Fitting a helical minibinder to a plant PABC domain

How can a small protein cover a helical surface where greasy side chains lie beside charged ones? Burying hydrocarbon is generally favorable, but burying a charge without a partner is costly. The target here is a PABC domain-containing protein from flowering plants (Mesangiospermae), and the binder has 84 residues. All structures and binding effects come from a computer model, and none is measured.

Target sequence: MLIISSLGNKLIFQCLMLGESLYPLVDQLEHESAAKVTGMLLEMDQTEVLHLLESPEALKAKVAEAMDVLRTVAQQQQAGTATDQLASLSLNDGIIS

Starting binder: QLEFFFYRLDALASIAASRGASSSAISRVRSQAIASLERLLERHPNLSESEYADLLDFMTSMFRKALILLIEAEEEEEEEEEEN

Computed backbone of the complex, before any changes:
């Protein structure tokens, strides 16, 4: 059906435009992590993403939540990096068999 | 960085083609993603190298999502035709 195809094309284009619109708003709140945070926010339903574009307070809250996730991942990477280095050394030695 | 970005877009396009997405639809989505990146770069001309790499990763992710939507839309059309 031509109408269904046209709606499908509009949804695909809207997906790209939502990301393009959301990125500069997140950039104002968290410049260094703007792309990472925006990508995380776009995992939500498009209806929720549209709400973020309309509500600065909702956006600010979601950005803060995403930043908390990023901080948690960074803390785990610091501890995991030391473990990964030890595991990498162990794998090199342990696999000599 | 930009060569790796295009490599990833082309790899994603190949996967979408193997899933049955039409070549013209894939090309249209790819052109829209590149145009979106160009507009973002124009509005943000002073990105650091790491910020630029992150933006390219973001655009790759958006292209992937758009291709998934394209595949899903074409699969739904096929299901409707089979039911008829």
């Amino acid at each position: 059906m031509l109408i269904i195809s046209s709606l499908g094309n509009k949804l695909i284009f809207q997906c790209l435009m939502l990301g393009e619109s959301l990125y500069p708003l997140v950039d104002q709140l968290e410049h260094e992590s703007a792309a990472k945070v925006t990508g995380m926010l776009l995992e939500m339903d498009q209806t929720e993403v549209l709400h973020l574009l309309e509500s600065p307070e909702a956006l600010k809250a979601k950005v803060a939540e995403a930043m908390d996730v990023l901080r948690t991942v960074a803390q785990q990477q610091q501890a995991g990096t030391a473990t990964d280095q030890l595991a990498s050394l162990s794998l090199n030695d342990g696999i000599i068999s | 960085q930009l060569e790796f970005f295009f490599y990833r877009l082309d790899a994603l396009a190949s996967i979408a083609a193997s899933r049955g997405a039409s070549s013209s639809a894939i090309s249209r989505v790819r052109s829209q993603a590149i145009a979106s990146l160009e507009r973002l770069l124009e509005r943000h001309p002073n990105l650091s190298e790491s910020e630029y790499a992150d933006l390219l990763d973001f655009m790759t992710s958006m292209f992937r999502k758009a291709l998934i939507l394209l595949i899903e839309a074409e699969e739904e059309e096929e299901e409707e035709e089979e039911e008829n």

The binder meets the target mainly through its second and third helices. Each round edits the running best, initially the starting binder, and is judged against it. Residues belong to the binder unless marked as the target's.

Round 1. What follows from Arg28 to Leu in helix 2 and Asp54 to Tyr in helix 3?

Prediction: The pair is strongly disfavored by the calculation and is dropped. Arg28 only grazes target Asn9, and Asp54 lies lightly against target Glu32, Ala35 and Lys36. The variant has no reliable placement, and these faint contacts do not explain why.

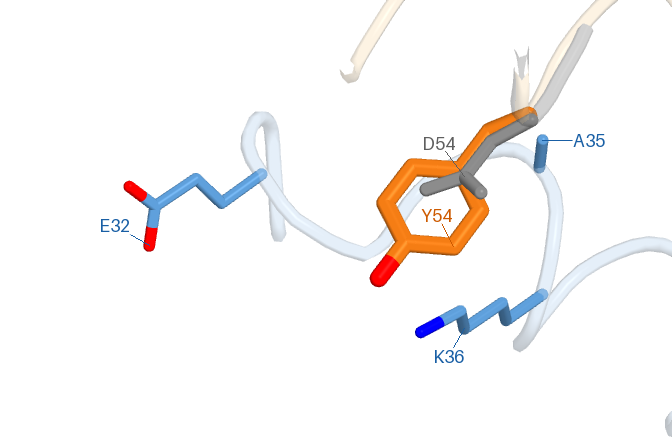
Asp54 to Tyr, laid onto the earlier pose near target Glu32, Ala35 and Lys36, with the old side chain gray, the new orange and the target blue. The close-ups each come from a single predicted structure, whose polar contacts are dashed; the text counts only contacts that most of the models share.

Round 2. How do Phe58 to Tyr and Phe63 to Leu, both in helix 3, fare?

Prediction: They are expected to hurt badly and are discarded. Phe58 rests among target Gly19, Tyr23, Ala35, Thr38, Gly39 and Leu42, while Phe63 just brushes target Leu16. No dependable pose remains. A hydroxyl may fit poorly in that largely nonpolar hollow, though either edit could be responsible.

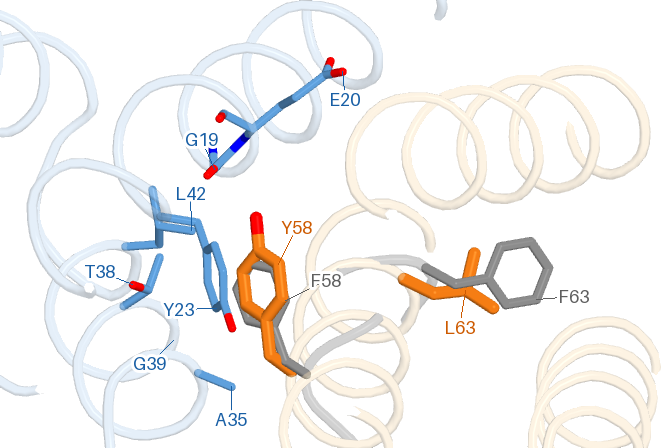
Phe58 to Tyr and Phe63 to Leu, with target Gly19, Tyr23, Thr38 and Leu42.

Round 3. What does Leu37 to Ala do in helix 2?

Prediction: The edit is predicted to be tolerated, without gain, so Leu37 stays. Neither side chain keeps contact with the target, which probably explains the indifference.

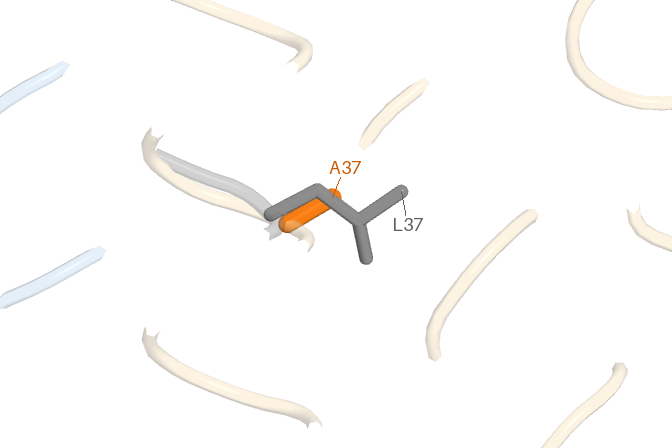
Leu37 to Ala, with no target residue close enough to draw.

Round 4. What comes of Leu69 to Ile in helix 3?

Prediction: The calculation favors it, and Ile69 enters the running best. Leucine lies against target Ile12 and Cys15, and isoleucine also reaches target Leu11. Branching nearer the backbone seems to suit this greasy patch. Elsewhere, Asp54 gains a salt bridge to target Lys36, and Phe58 loses touch with target Ala35.

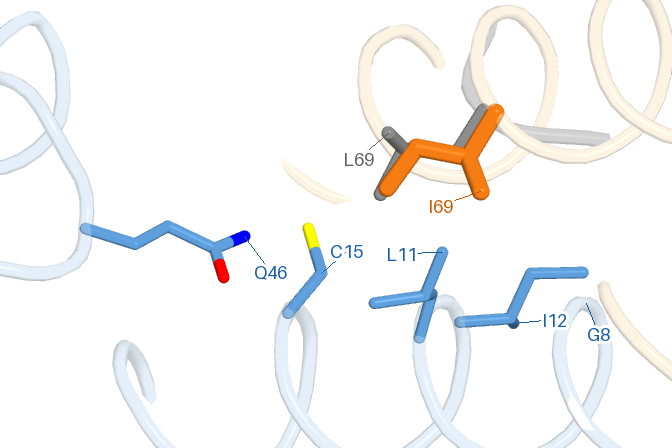
Leu69 to Ile, with target Leu11, Ile12 and Cys15.

Round 5. What about Ile69 to Leu with Glu80 to Gln, farther along helix 3?

Prediction: This is expected to hurt, so Ile69 and Glu80 stay. The contact with target Leu11 and the Asp54 salt bridge both vanish, while either residue at 80 touches target Ile4. Undoing round 4 is the likely cause.

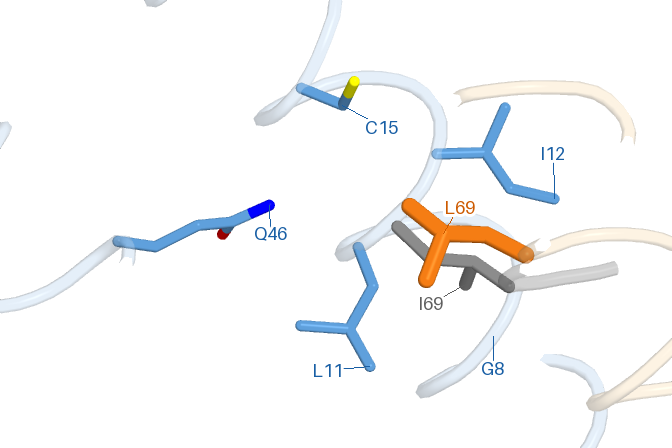
Ile69 to Leu, with target Leu11, Ile12 and Cys15.

Round 6. How does helix 3 take Arg64 to Leu and Glu77 to Lys?

Prediction: The calculation is essentially indifferent, and neither is kept. Position 64 has no lasting target contact either way. Glu77 touches target Ile4 and hydrogen-bonds to the backbone of target Ser5, whereas lysine does neither. The Asp54 salt bridge also goes, so these interactions appear dispensable.

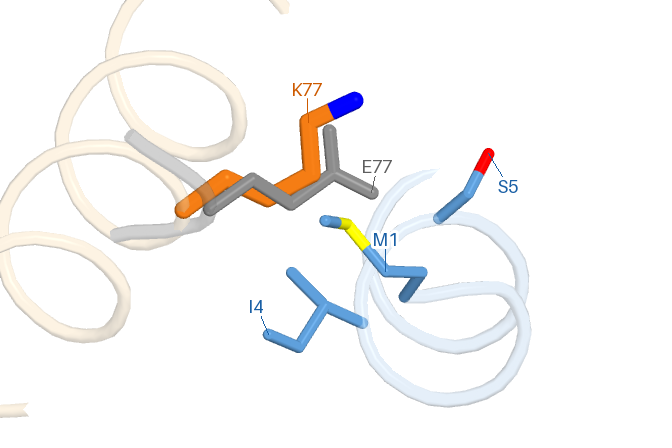
Glu77 to Lys, with target Met1, Ile4 and Ser5.

Round 7. What happens with Ala33 to Thr and Ser36 to Val in helix 2?

Prediction: The pair is predicted to be advantageous, and both are carried forward. Position 33 skims target Leu16 before and after. Valine trades serine's hydrogen bond to target Glu20 for packing against that residue, plausibly along its hydrocarbon stem. Phe58 regains target Ala35, and the Asp54 salt bridge is lost. Neither edit can be credited alone.

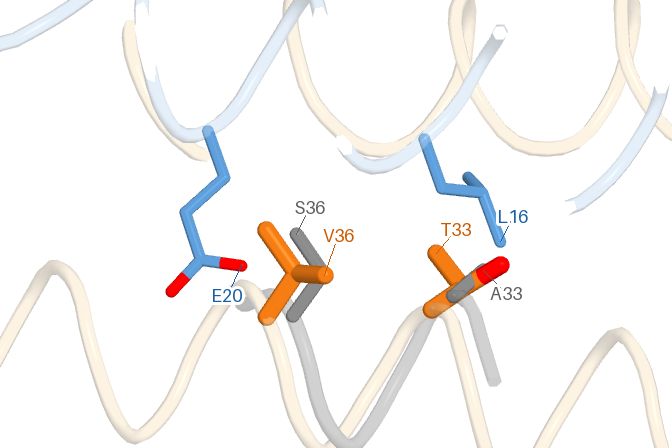
Ser36 to Val and Ala33 to Thr, with target Leu16 and Glu20.

Round 8. What of Leu40 to Glu in helix 2 and Leu70 to Met in helix 3?

Prediction: Heavy damage is predicted, and both leucines stay. Leu40 sits against target Glu20 and Tyr23, and Leu70 against target Ile12. The variant cannot be placed with confidence. A carboxylate beside target Glu20 could be repelled, though methionine may contribute.

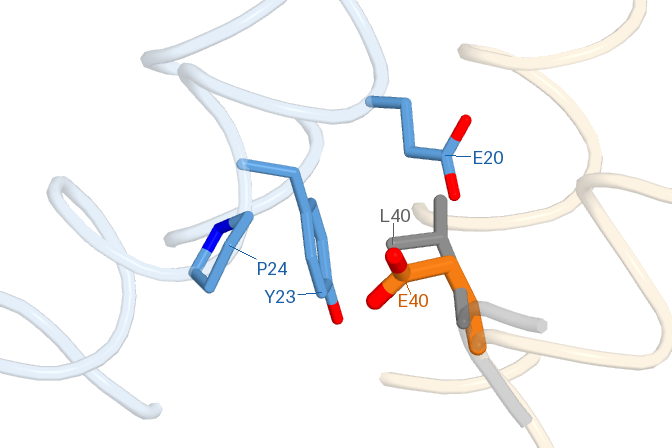
Leu40 to Glu, laid onto the earlier pose near target Glu20, Tyr23 and Pro24.

Round 9. Consider Arg39 to His in helix 2 with Phe58 to Asn: what results?

Prediction: The calculation strongly disfavors them, and neither is retained. Arg39 lies along target Glu20 and forms a salt bridge with it. Histidine is shorter and mostly neutral, while asparagine puts a polar amide where Phe58 fills the hollow. Either could explain why no convincing pose emerges.

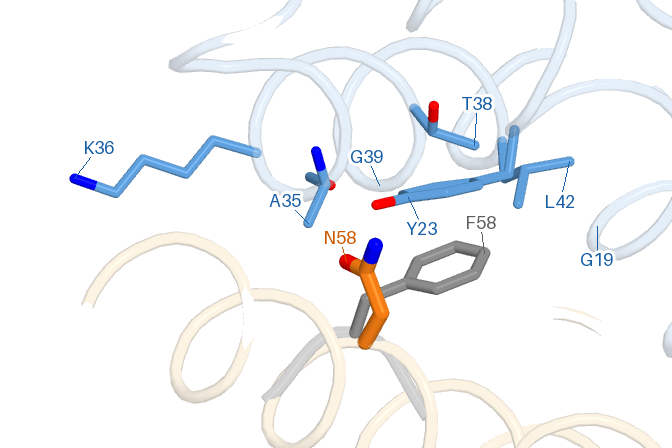
Phe58 to Asn, laid onto the earlier pose near target Gly19, Tyr23, Thr38 and Leu42.

Round 10. How do Val36 to His and, late in helix 3, Glu81 to His compare?

Prediction: They are disfavored by the calculation and set aside. His36 touches target Leu16, Met17 and Glu20 and hydrogen-bonds to the last, where valine meets only Glu20. Position 81 stays clear of the target, and Glu77 slips off target Ile4. The added contacts do not explain the decline, though seating a bulky polar ring may carry a cost.

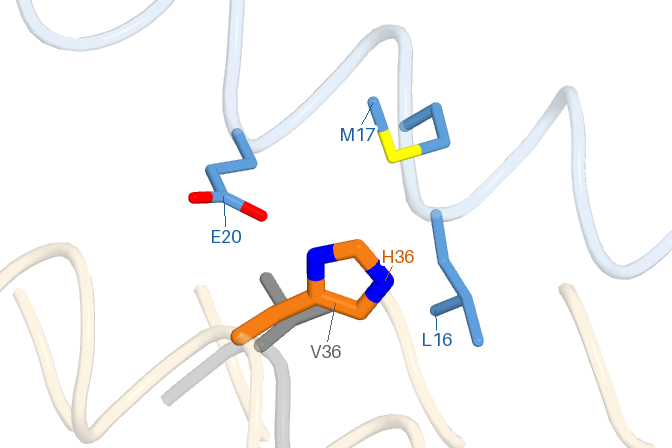
Val36 to His, with target Leu16, Met17 and Glu20.

Round 11. What is the effect of Arg39 to Gln and Arg43 to Lys in helix 2?

Prediction: These are expected to hurt severely, so both arginines remain. Gln39 only grazes target Glu20, with no salt bridge, and Lys43 loses arginine's faint touch on target Pro24. Together with round 9, this suggests that the charge pair matters.

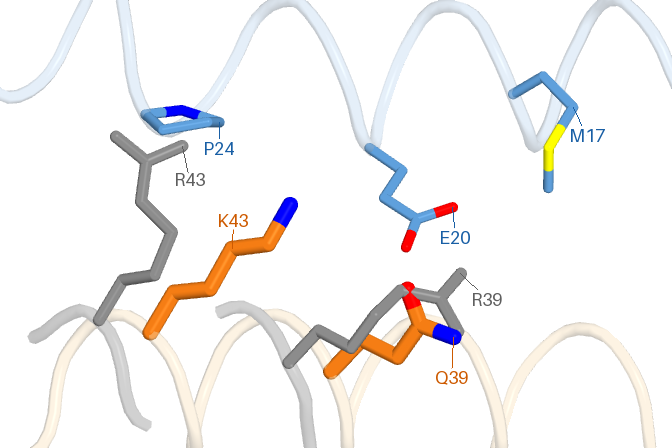
Arg39 to Gln and Arg43 to Lys, with target Met17, Glu20 and Pro24.

Round 12. How does the binder respond to Val36 to Phe and Leu70 to Phe?

Prediction: The pair is predicted to be very damaging and is dropped. Rings replace the smaller side chains facing target Glu20 and Ile12, and the model finds no trustworthy arrangement. Crowding at either site is plausible.

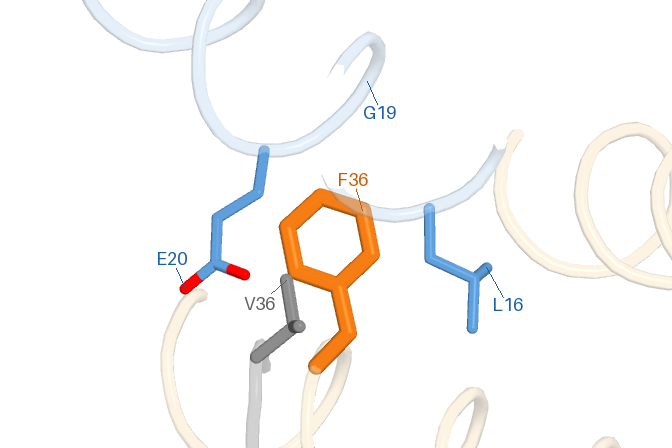
Val36 to Phe, with target Leu16, Gly19 and Glu20.

Round 13. What does Glu77 to Asn do by itself?

Prediction: It is predicted to be neutral, and Glu77 stays. Asparagine still touches target Ile4 but gives up the packing and backbone hydrogen bond with target Ser5. As in round 6, that bond seems to count for little.

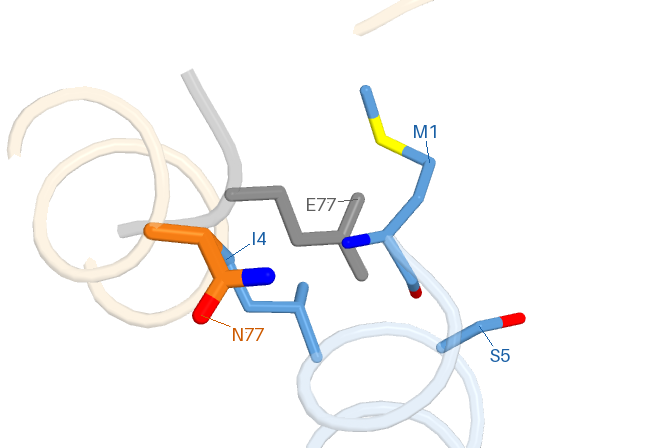
Glu77 to Asn, with target Met1, Ile4 and Ser5.

Round 14. What follows from Leu40 to Glu with Leu55 to Lys in helix 3?

Prediction: Both are discarded, being strongly disfavored by the calculation. The two leucines rest against target Tyr23, and with charges in their place the pose becomes uncertain. That ring probably prefers hydrocarbon neighbors, but Glu40 also appears in round 8, so lysine's share is unknown.

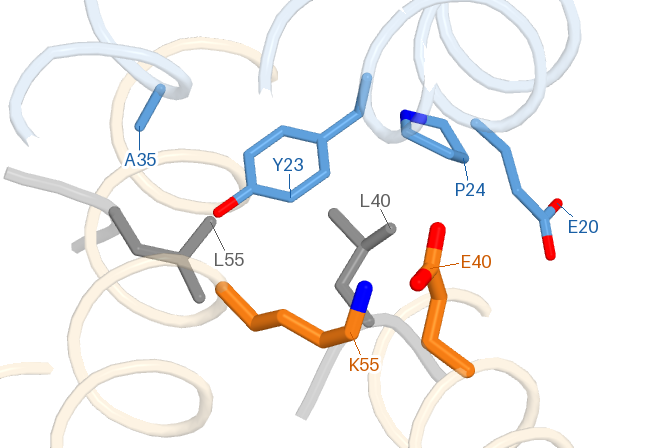
Leu40 to Glu and Leu55 to Lys, with target Glu20, Tyr23, Pro24 and Ala35.

Round 15. What about Leu40 to Met with Ala66 to Glu in helix 3?

Prediction: A large loss is expected, and the running best stands. No reliable pose is found. Methionine keeps position 40 greasy beside target Glu20 and Tyr23, but Ala66 lies close to target Ile12, Cys15 and Leu16, where a larger, charged group has no obvious partner. Glu66 is the likelier culprit, though it is not tested alone.

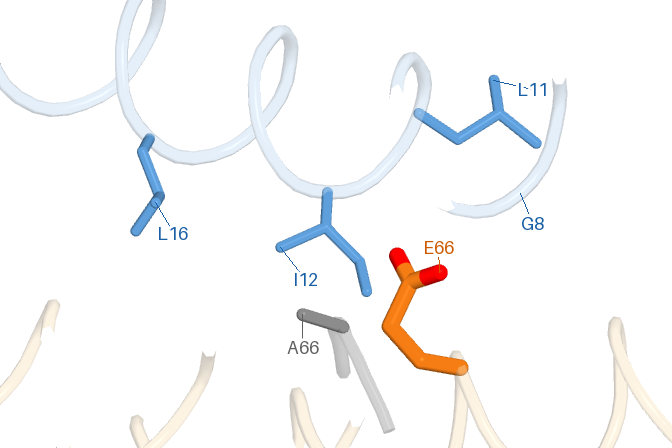
Ala66 to Glu, with target Gly8, Leu11, Ile12 and Leu16.

Round 16. How do Phe58 to Met and Glu81 to Ala fare?

Prediction: They are expected to help, and both join the running best. Met58 keeps target Tyr23, Ala35 and Thr38 but releases target Gly19, Gly39 and Leu42. Position 81 remains out of contact. Lys65 gains packing against target Glu43, while Met62 leaves target Cys15. A flexible nonpolar chain may settle into the hollow more easily than a ring, although removing the charge at 81 could also contribute.

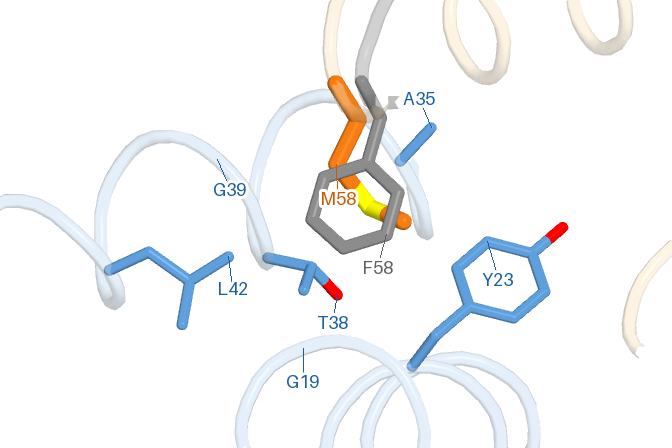
Phe58 to Met, with target Gly19, Tyr23, Ala35, Thr38, Gly39 and Leu42.

Round 17. What comes of Leu70 to Phe with Glu80 to Met?

Prediction: The calculation disfavors this by a wide margin, and neither is kept. Phe70 still meets target Ile12, but Ile69 no longer does. Lys65 loses its packing and salt bridge with target Glu43 and gains a hydrogen bond to the backbone of target Leu42. Since position 80 makes no steady contact here, the ring may be shifting helix 3.

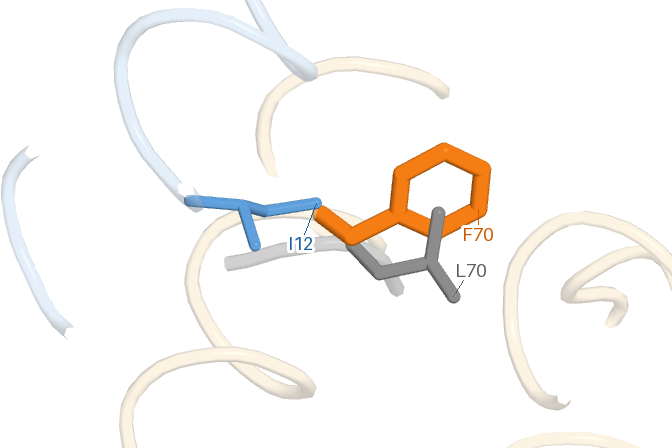
Leu70 to Phe, with target Ile12.

Round 18. What results from His44 to Phe, in the loop after helix 2, and Ala73 to Ser in helix 3?

Prediction: The pair is predicted to be tolerated with no clear benefit, and is not adopted. Phe44 keeps histidine's contacts with target Tyr23 and Pro24 and adds target Asp27. Ser73 brushes target Ser5 as well as Gly8, which alanine already grazes. Arg43 now packs against target Pro24, and Glu51 hydrogen-bonds to target His31. These additions do not account for the unchanged outcome.

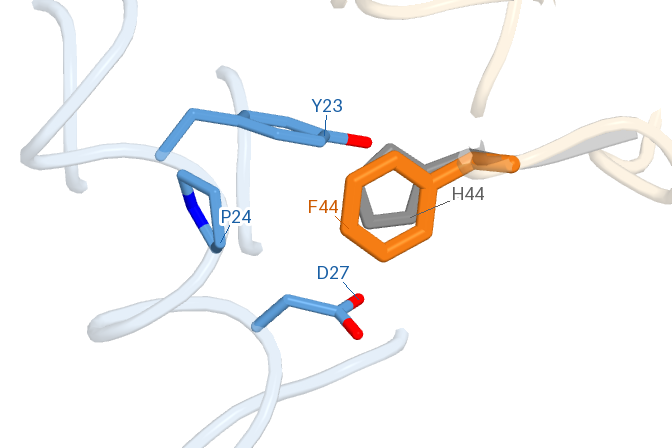
His44 to Phe, with target Tyr23, Pro24 and Asp27.

The overall best is the round 16 design, carrying Thr33, Val36, Met58, Ile69 and Ala81. The calculation favors it greatly over the start and models its interface confidently.

Final binder: QLEFFFYRLDALASIAASRGASSSAISRVRSQTIAVLERLLERHPNLSESEYADLLDMMTSMFRKALIILIEAEEEEEEEAEEN

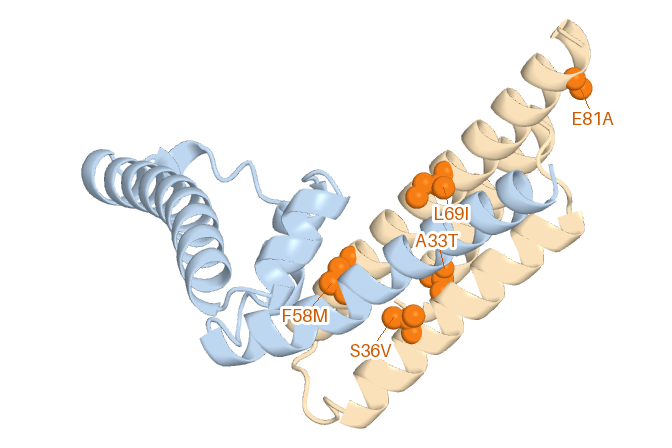
The final complex, with the target pale blue, the binder pale orange and side chains that differ from the start as orange spheres.

What does this target want? The predictions favor closely fitted nonpolar side chains flanked by salt bridges. Val29, Ala66, Ile69 and Leu70 cover the target's Leu11, Ile12, Cys15 and Leu16 patch, with isoleucine preferred to leucine at 69. Leu40, Leu55 and Met58 surround target Tyr23, and Met62 spans target Leu16, Gly19 and Leu42. Compact Val36 and positive Arg39 attend target Glu20, while Lys65 pairs with target Glu43. Positions 37, 44, 64, 73 and 77 appear more forgiving.

The predictions argue against charges at 40, 55 or 66, polar groups at 58, rings at 36 or 70, and losing Arg39, though each warning rests on paired edits. They give no reason to pursue extra contacts for their own sake.